# Fitting a minibinder to HmuY

The surface in question belongs to a HmuY protein from Flavobacteriales. It is a patch of short strands and loops, where tyrosine rings lie among threonines, serines and a few isoleucines. A helical minibinder of 76 residues covers it.

The target's sequence: MKTIKYLSLLALFIGFTSCSTDDENSEPELLDTETATVSNLAAVQTADYTTTPATITGDYTRFSFESGSIVTDDSWDLAFRGTTIIVNGGTAVSDDEPERTGTAGAYIATGTLDGITEVDTSLFVSDSETDGLAITTGSGNGWYSYDYSTHIISPIVGKIIVVRTSSNTYAKVEILSYYLDSDTSSDSQYYTFNYVYQPNEGETTF

The starting binder's sequence: QDFDLDPEDLEEVFQLMDQYVDIEQMLKDLGHLLENYGDDERFRAKLREFYQMAKQGATKRQLQEFIQEIIREFMQ

A model of the two together, with the target as the first chain:
Amino acid sequence: MKTIKYLSLLALFIGFTSCSTDDENSEPELLDTETATVSNLAAVQTADYTTTPATITGDYTRFSFESGSIVTDDSWDLAFRGTTIIVNGGTAVSDDEPERTGTAGAYIATGTLDGITEVDTSLFVSDSETDGLAITTGSGNGWYSYDYSTHIISPIVGKIIVVRTSSNTYAKVEILSYYLDSDTSSDSQYYTFNYVYQPNEGETTF
Amino acid sequence: QDFDLDPEDLEEVFQLMDQYVDIEQMLKDLGHLLENYGDDERFRAKLREFYQMAKQGATKRQLQEFIQEIIREFMQ
Repeated sequence: MKTIKYLSLLALFIGFTSCSTDDENSEPELLDTETATVSNLAAVQTADYTTTPATITGDYTRFSFESGSIVTDDSWDLAFRGTTIIVNGGTAVSDDEPERTGTAGAYIATGTLDGITEVDTSLFVSDSETDGLAITTGSGNGWYSYDYSTHIISPIVGKIIVVRTSSNTYAKVEILSYYLDSDTSSDSQYYTFNYVYQPNEGETTF
Repeated sequence: QDFDLDPEDLEEVFQLMDQYVDIEQMLKDLGHLLENYGDDERFRAKLREFYQMAKQGATKRQLQEFIQEIIREFMQ
């Protein structure tokens, strides 16, 4: 008899809480955050300076956080070519970039991947023909540095790319390597990165 | 000639140029130019010109285009 009453009280407590007058502060059903590693995302670029202007070739490799994969349609959030990472938001900076169809943005935070626990929504910018890319290019300006003595491109320790998707969801990205199999003696233009994706629209925490 | 850029000035110019090179092939080409033409008087004159453009407030685009011209002149 006691066990039945105790189970009934627990069920009533759960049901009572669910049936309370808290509808103005309803709890959304939240999906879990997603943590993943993408390895060897190919981002091949070539340049030919014999032309004026220089000819740059290679397709941007598109990535969607929602699918957790490379995509070939307009669902991309980030796209990669050479050292350049573009967002699906704003406007193309040069003619050989994909047209932007979304509202994605990014900024660079300083910290560790785990240590960035919340986005600052005031910092997001999109790609701009006049102001440049959201993920700033140039050695030391964004995610990478170049060593002239070794000719190696390395991620900058402590630089975390924070992304707003076109669906108003958020991700944080740590670039680990720019080389095939994370081997600096191998081919460049192969991204390996960790990310955490917050799949719930409007949720600013990781 | 040999005194167009002191060693410290040359290193400073290299560090400054790094910030404006946003294409991997440009980074590699510029690195090789610095190794192979560091003592070349025409190349040093171009580096001095780049430095003056930057000190005078040239835009990122202007500096990037000038680096491409340097690479084009000395690589081909």

Every structure and binding outcome here comes from computer prediction, and none has been measured. Each candidate is made from the running best and compared with it. Mutations are always in the binder, and target residues are marked as HmuY's.

## Met24 and Tyr30

Methionine in place of Glu24, with tyrosine in place of Leu30: keep or toss? Toss; predicted binding worsens greatly.

Glu24, in the binder's second helix, hydrogen-bonds to HmuY's Tyr178, Ser188 and Gln189, while Leu30 only grazes HmuY's Tyr148. The candidate has no dependable placement on the target. Methionine cannot replace a carboxylate's hydrogen bonds, but either mutation could be responsible.

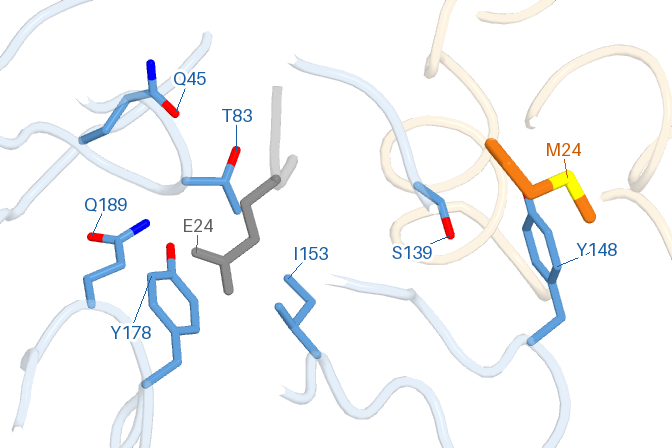
Methionine in place of Glu24, overlaid on the earlier pose near HmuY's Tyr178 and Gln189, with the old side chain gray, the new orange and the target blue. In every panel, a dashed line is a polar contact in that particular model; the text goes by what most predictions agree on, which may be fewer bonds.

## Ile24, Trp27 and Gln60

Can isoleucine in place of Glu24, tryptophan in place of Leu27 and glutamine in place of Lys60 be regarded as beneficial? No, they are predicted to be severely detrimental.

Leu27 nestles against HmuY's Tyr146 and Ile153, where tryptophan may be too bulky. Lys60, in the fourth helix, merely brushes HmuY's Thr137. The carboxylate at 24 is gone again, and no convincing complex emerges.

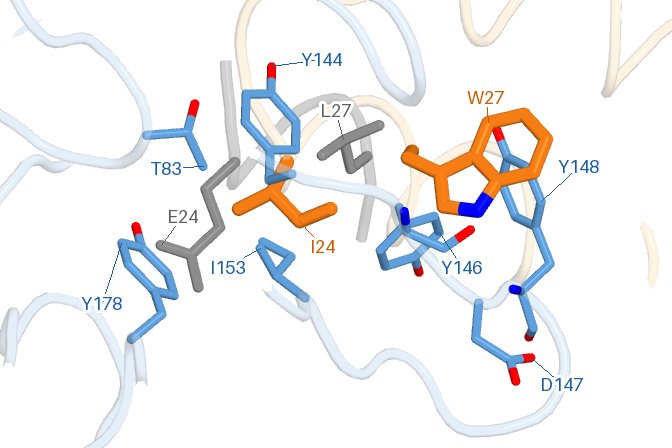
Isoleucine in place of Glu24 and tryptophan in place of Leu27, overlaid on the earlier pose near HmuY's Tyr146, Ile153 and Tyr178.

## Ala76

Is complex formation favoured or disfavoured by alanine in place of Gln76? Neither; the prediction is about the same.

This is the binder's C-terminal residue, and neither side chain keeps a lasting contact with HmuY. The starting design remains the running best.

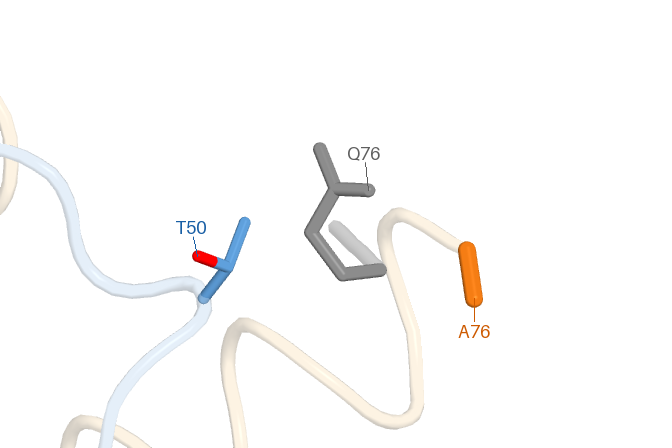
Alanine in place of Gln76, with HmuY's Thr50.

## Ala22, Arg24 and Thr29

What should we expect from alanine in place of Asp22, arginine in place of Glu24 and threonine in place of Asp29? Probably much diminished binding.

Asp22, in the loop between the first two helices, rests on HmuY's Thr137, and Asp29 skims HmuY's Tyr49. Three negative charges disappear, and the binder's placement becomes uncertain. Arginine donates hydrogen bonds where glutamate accepts them, a plausible mismatch, though its share is not isolated.

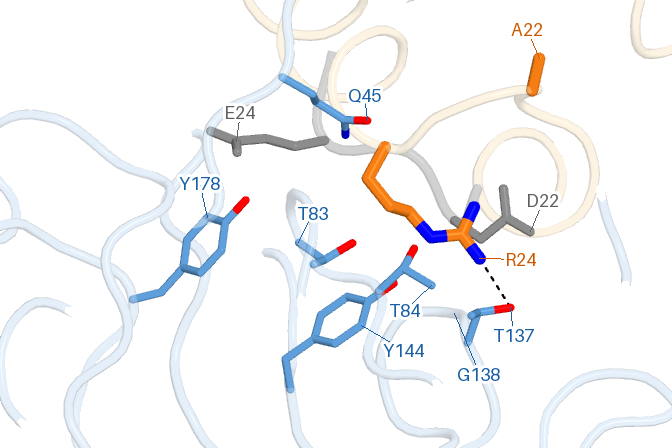
Arginine in place of Glu24 and alanine in place of Asp22, with HmuY's Thr83, Thr137 and Tyr178.

## Ser31

Would dropping serine in place of Gly31 mean missing a better binder? Yes, keep it; it is predicted to bind better.

Glycine, in the second helix, hardly reaches HmuY's Tyr146, Tyr148 and His151. Serine hydrogen-bonds to that Tyr146 and to the backbone of Tyr148, and sits against Tyr148 and His151, though the binder's His32 loses its contact with the latter. A small polar side chain seems to fill an unused space. This becomes the running best.

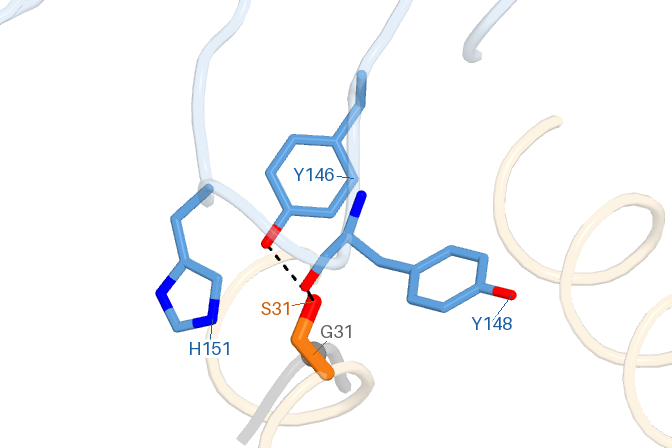
Serine in place of Gly31, with HmuY's Tyr146, Tyr148 and His151.

## Met24 and Tyr34

Methionine in place of Glu24, with tyrosine in place of Leu34: keep or toss? Toss; modelled binding falls sharply.

Leu34, further along the second helix, leans on HmuY's Tyr148, and Glu24 holds its three polar partners. The candidate yields no reliable pose. Methionine at 24 has now fared badly with two different companions, which points suspicion at it.

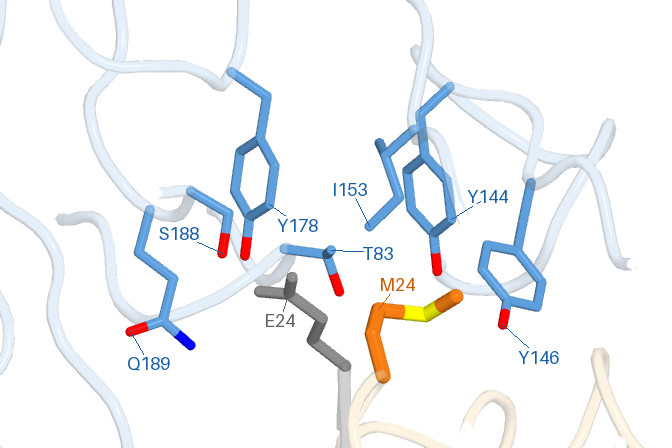
Methionine in place of Glu24, with HmuY's Tyr178, Ser188 and Gln189.

## Lys24 and Val34

Do lysine in place of Glu24 and valine in place of Leu34 benefit engagement of the target? No, the computed effect is strongly detrimental.

No trustworthy pose remains to inspect. Lysine reverses the charge facing HmuY's Tyr178, Ser188 and Gln189 and cannot accept their hydrogen bonds, while the shorter valine may fall short of HmuY's Tyr148.

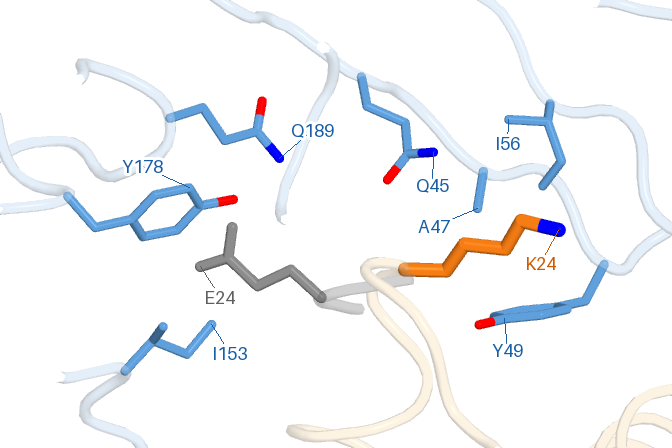
Lysine in place of Glu24, overlaid on the earlier pose near HmuY's Ile153, Tyr178 and Gln189.

## Leu22

Is the complex favoured or disfavoured by leucine in place of Asp22? Heavily disfavoured, in the prediction.

Leucine still touches HmuY's Thr137, but the backbone hydrogen bond to HmuY's Thr83 goes. In the binder's first helix, Glu11 lets go of HmuY's Tyr148, and Gln19 loses its backbone bond to HmuY's Asn141. New contacts from binder residues 23, 28 and 29 do not compensate. Aspartate may help shape this loop so that both neighbouring helices sit well.

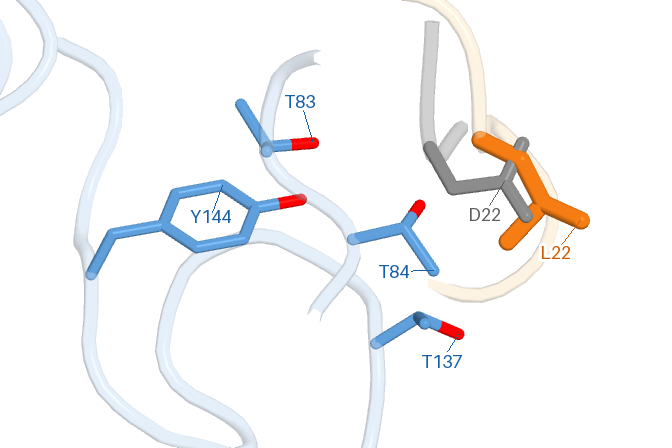
Leucine in place of Asp22, with HmuY's Thr83 and Thr137.

## Ala11 and Tyr68

What is the expected outcome of alanine in place of Glu11 and tyrosine in place of Gln68? Probably far weaker binding.

Glu11 lies against HmuY's Tyr148 and hydrogen-bonds to it, a bond that alanine's methyl group cannot make. Gln68, in the fourth helix, is just within reach of HmuY's Pro53 and Ala54, where a ring might crowd the loop. With the resulting pose in doubt, we cannot separate these explanations.

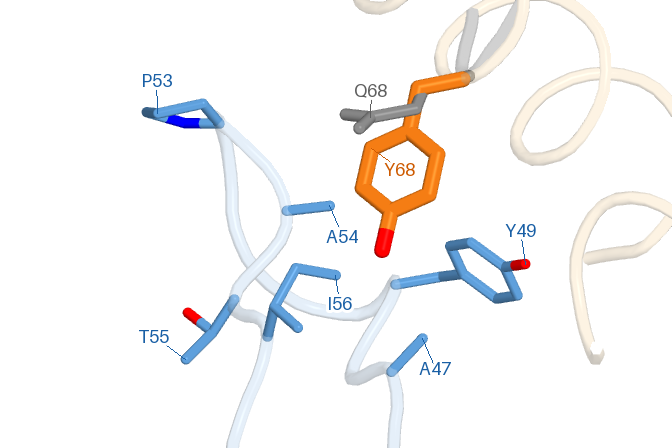
Tyrosine in place of Gln68, with HmuY's Tyr49, Pro53 and Ala54.

## Val24 and Asp68

If we pass over valine in place of Glu24 and aspartate in place of Gln68, do we miss a better binder? No, drop them; predicted binding declines steeply.

Again the binder finds no credible placement. Aspartate shortens a side chain that scarcely meets HmuY, whereas valine removes a well-connected carboxylate, so position 24 is the likelier cause.

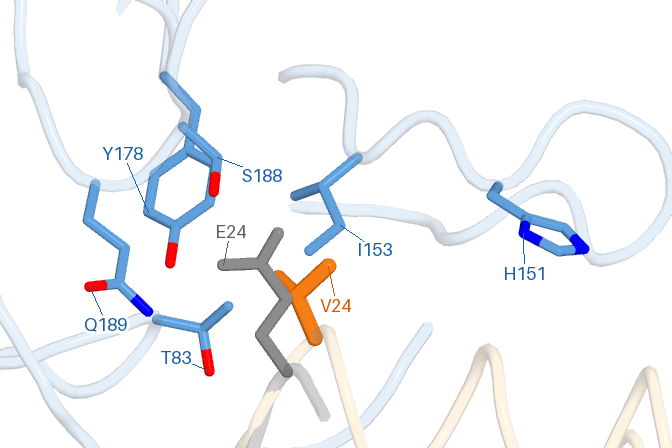
Valine in place of Glu24, overlaid on the earlier pose near HmuY's Tyr178, Ser188 and Gln189.

## His18, Glu29 and His31

Histidine in place of Asp18, glutamate in place of Asp29 and histidine in place of Ser31: keep or toss? Toss; predicted binding worsens.

His18, in the first helix, keeps the backbone-to-backbone bond with HmuY's Ser139 and adds packing against its Tyr146 and Tyr148. Glu29 settles onto HmuY's Tyr49. His31 gains a hydrogen bond to HmuY's His151 but loses serine's bond to its Tyr146, and the binder's Leu34 leaves HmuY's Tyr148. Position 31 may prefer something small, though the contacts do not settle it.

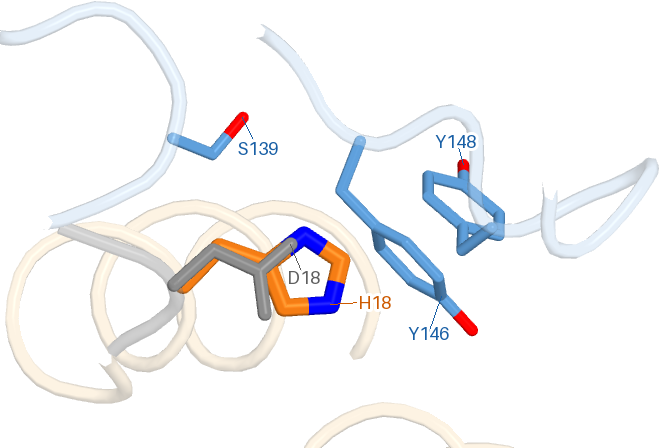
Histidine in place of Asp18, with HmuY's Ser139, Tyr146 and Tyr148.

## Phe18 and Val23

Can phenylalanine in place of Asp18 and valine in place of Ile23 be regarded as beneficial? Yes, they are predicted to help, and they give us a new running best.

Phe18 preserves the backbone bond to HmuY's Ser139 and lays a nonpolar ring against its Tyr146 and Tyr148. Val23, in the loop, touches HmuY's Ile56 as isoleucine did. The binder's Asp29 gains a hydrogen bond to HmuY's Tyr49, while Ser31's bond to the backbone of HmuY's Tyr148 and Leu34's packing are lost. Aromatic packing is an attractive explanation, but the pair shares the credit.

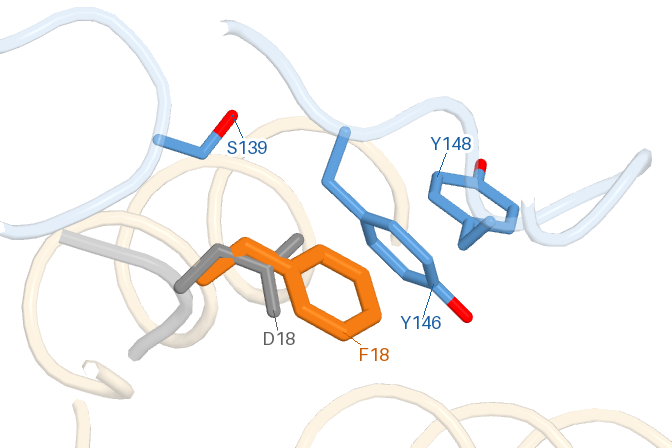
Phenylalanine in place of Asp18, with HmuY's Ser139, Tyr146 and Tyr148.

## Leu14, Tyr34 and Glu68

Is complex formation favoured or disfavoured by leucine in place of Phe14, tyrosine in place of Leu34 and glutamate in place of Gln68? Favoured, by prediction, and all three join the running best.

Leu14, in the first helix, maintains contact with HmuY's Tyr148, and Tyr34 and the binder's Gln15 now reach that ring too. Glu68 keeps glutamine's hydrogen bond to the backbone of HmuY's Ala54 and adds packing on its Pro53 and Ala54. The binder's Asp22 gains a bond to HmuY's Thr137, while Met26 loses its backbone bond to HmuY's Tyr49.

Fuller enclosure of HmuY's Tyr148 may help, though no mutation is isolated. Tyr34 is evidently tolerated here, which further implicates Met24 in their earlier pairing.

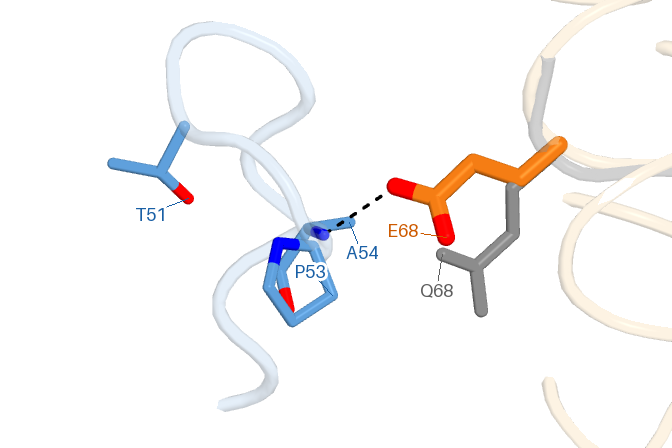
Glutamate in place of Gln68, with HmuY's Thr51, Pro53 and Ala54.

## Glu26

What should we expect from glutamate in place of Met26? Probably a large loss of binding.

This second-helix residue still lies against HmuY's Tyr49 and even regains the backbone bond to it, and the binder's Gln25 and Lys28 add contacts. Yet Ile71 loses its packing on that tyrosine, Ser31 its packing on HmuY's Tyr146, and Glu35 its bond to HmuY's His151. A charge is probably costly where methionine offered a greasy surface to the ring.

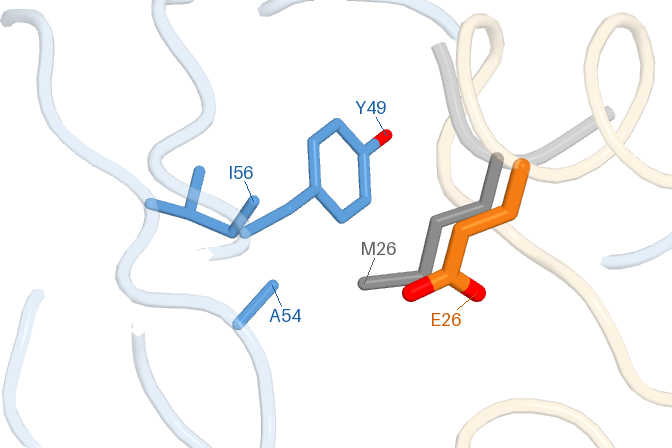
Glutamate in place of Met26, with HmuY's Tyr49, Ala54 and Ile56.

## Ala12

Would dropping alanine in place of Glu12 mean missing a better binder? No, it is predicted to bind about the same.

Neither residue at this first-helix position holds on to the target. The backbone bond from the binder's Asp22 to HmuY's Thr83 disappears with little apparent cost, so that bond alone is unlikely to explain the result for Leu22. Glu12 stays.

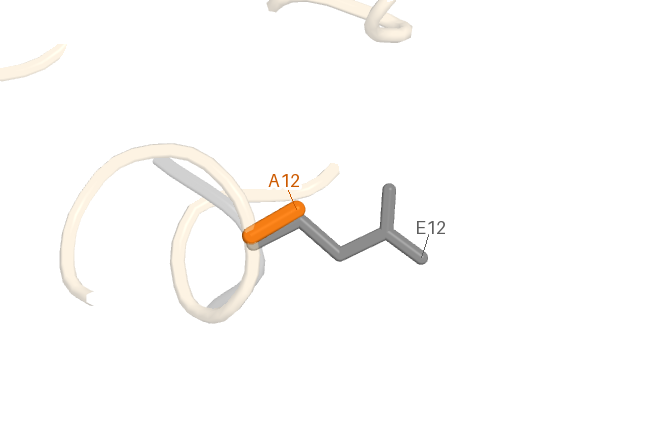
Alanine in place of Glu12, with no target residue close enough to be drawn.

## Arg60

Arginine in place of Lys60: keep or toss? Either; predicted binding is essentially unaffected.

Arginine keeps lysine's hydrogen bond to HmuY's Thr137 and adds one to its backbone, while the binder's Asp22 gains one to the backbone of HmuY's Gly138. Extra bonds need not pay, perhaps because water satisfies these groups equally well. Lys60 stays.

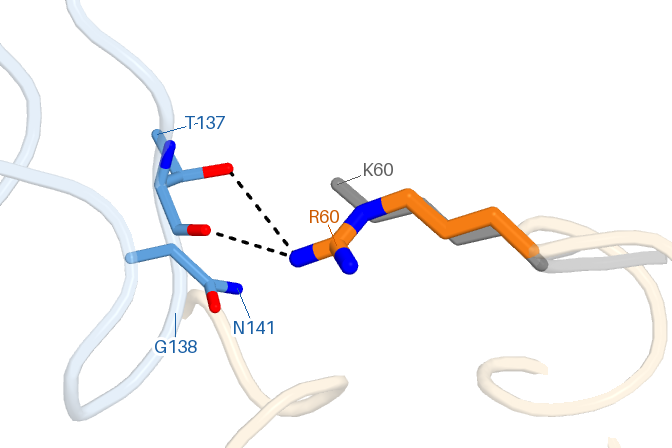
Arginine in place of Lys60, with HmuY's Thr137, Gly138 and Asn141.

## What HmuY wants from a binder

The best design overall carries Leu14, Phe18, Val23, Ser31, Tyr34 and Glu68. It is predicted to bind far better than the start, with a confidently modelled interface.

Its sequence: QDFDLDPEDLEEVLQLMFQYVDVEQMLKDLSHLYENYGDDERFRAKLREFYQMAKQGATKRQLQEFIEEIIREFMQ

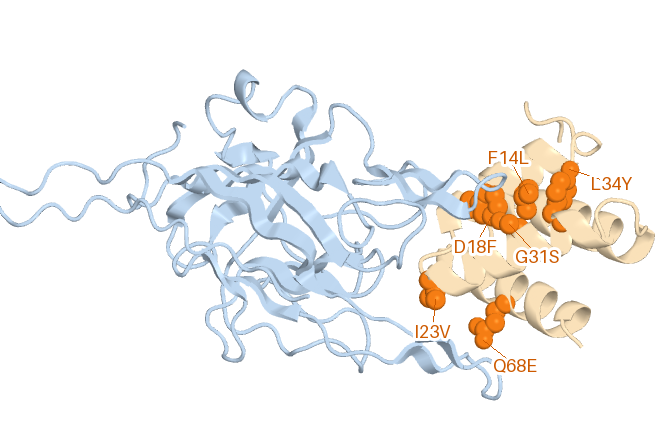
The final complex, with HmuY pale blue, the binder pale orange and the side chains that differ from the start as orange spheres.

The predictions favour surrounding HmuY's Tyr146 and Tyr148 with nonpolar or aromatic side chains at binder positions 14, 18, 27 and 34, alongside hydrogen bonds from Glu11 and a small serine at 31. They favour glutamate at 24, facing HmuY's Tyr178, Ser188 and Gln189: every candidate lacking it fares far worse, although each carries other mutations too. They also favour aspartate at 22 beside HmuY's Thr137, and nonpolar Met26 and Ile71 against HmuY's Tyr49. Glutamate at 68 fits beside HmuY's Pro53 and Ala54, though its own contribution is unknown.

Positions 12 and 76 tolerate alanine, and 60 takes lysine or arginine. What the predictions advise against is leucine at 22, a negative charge at 26, and hydrophobic or positively charged replacements for Glu24.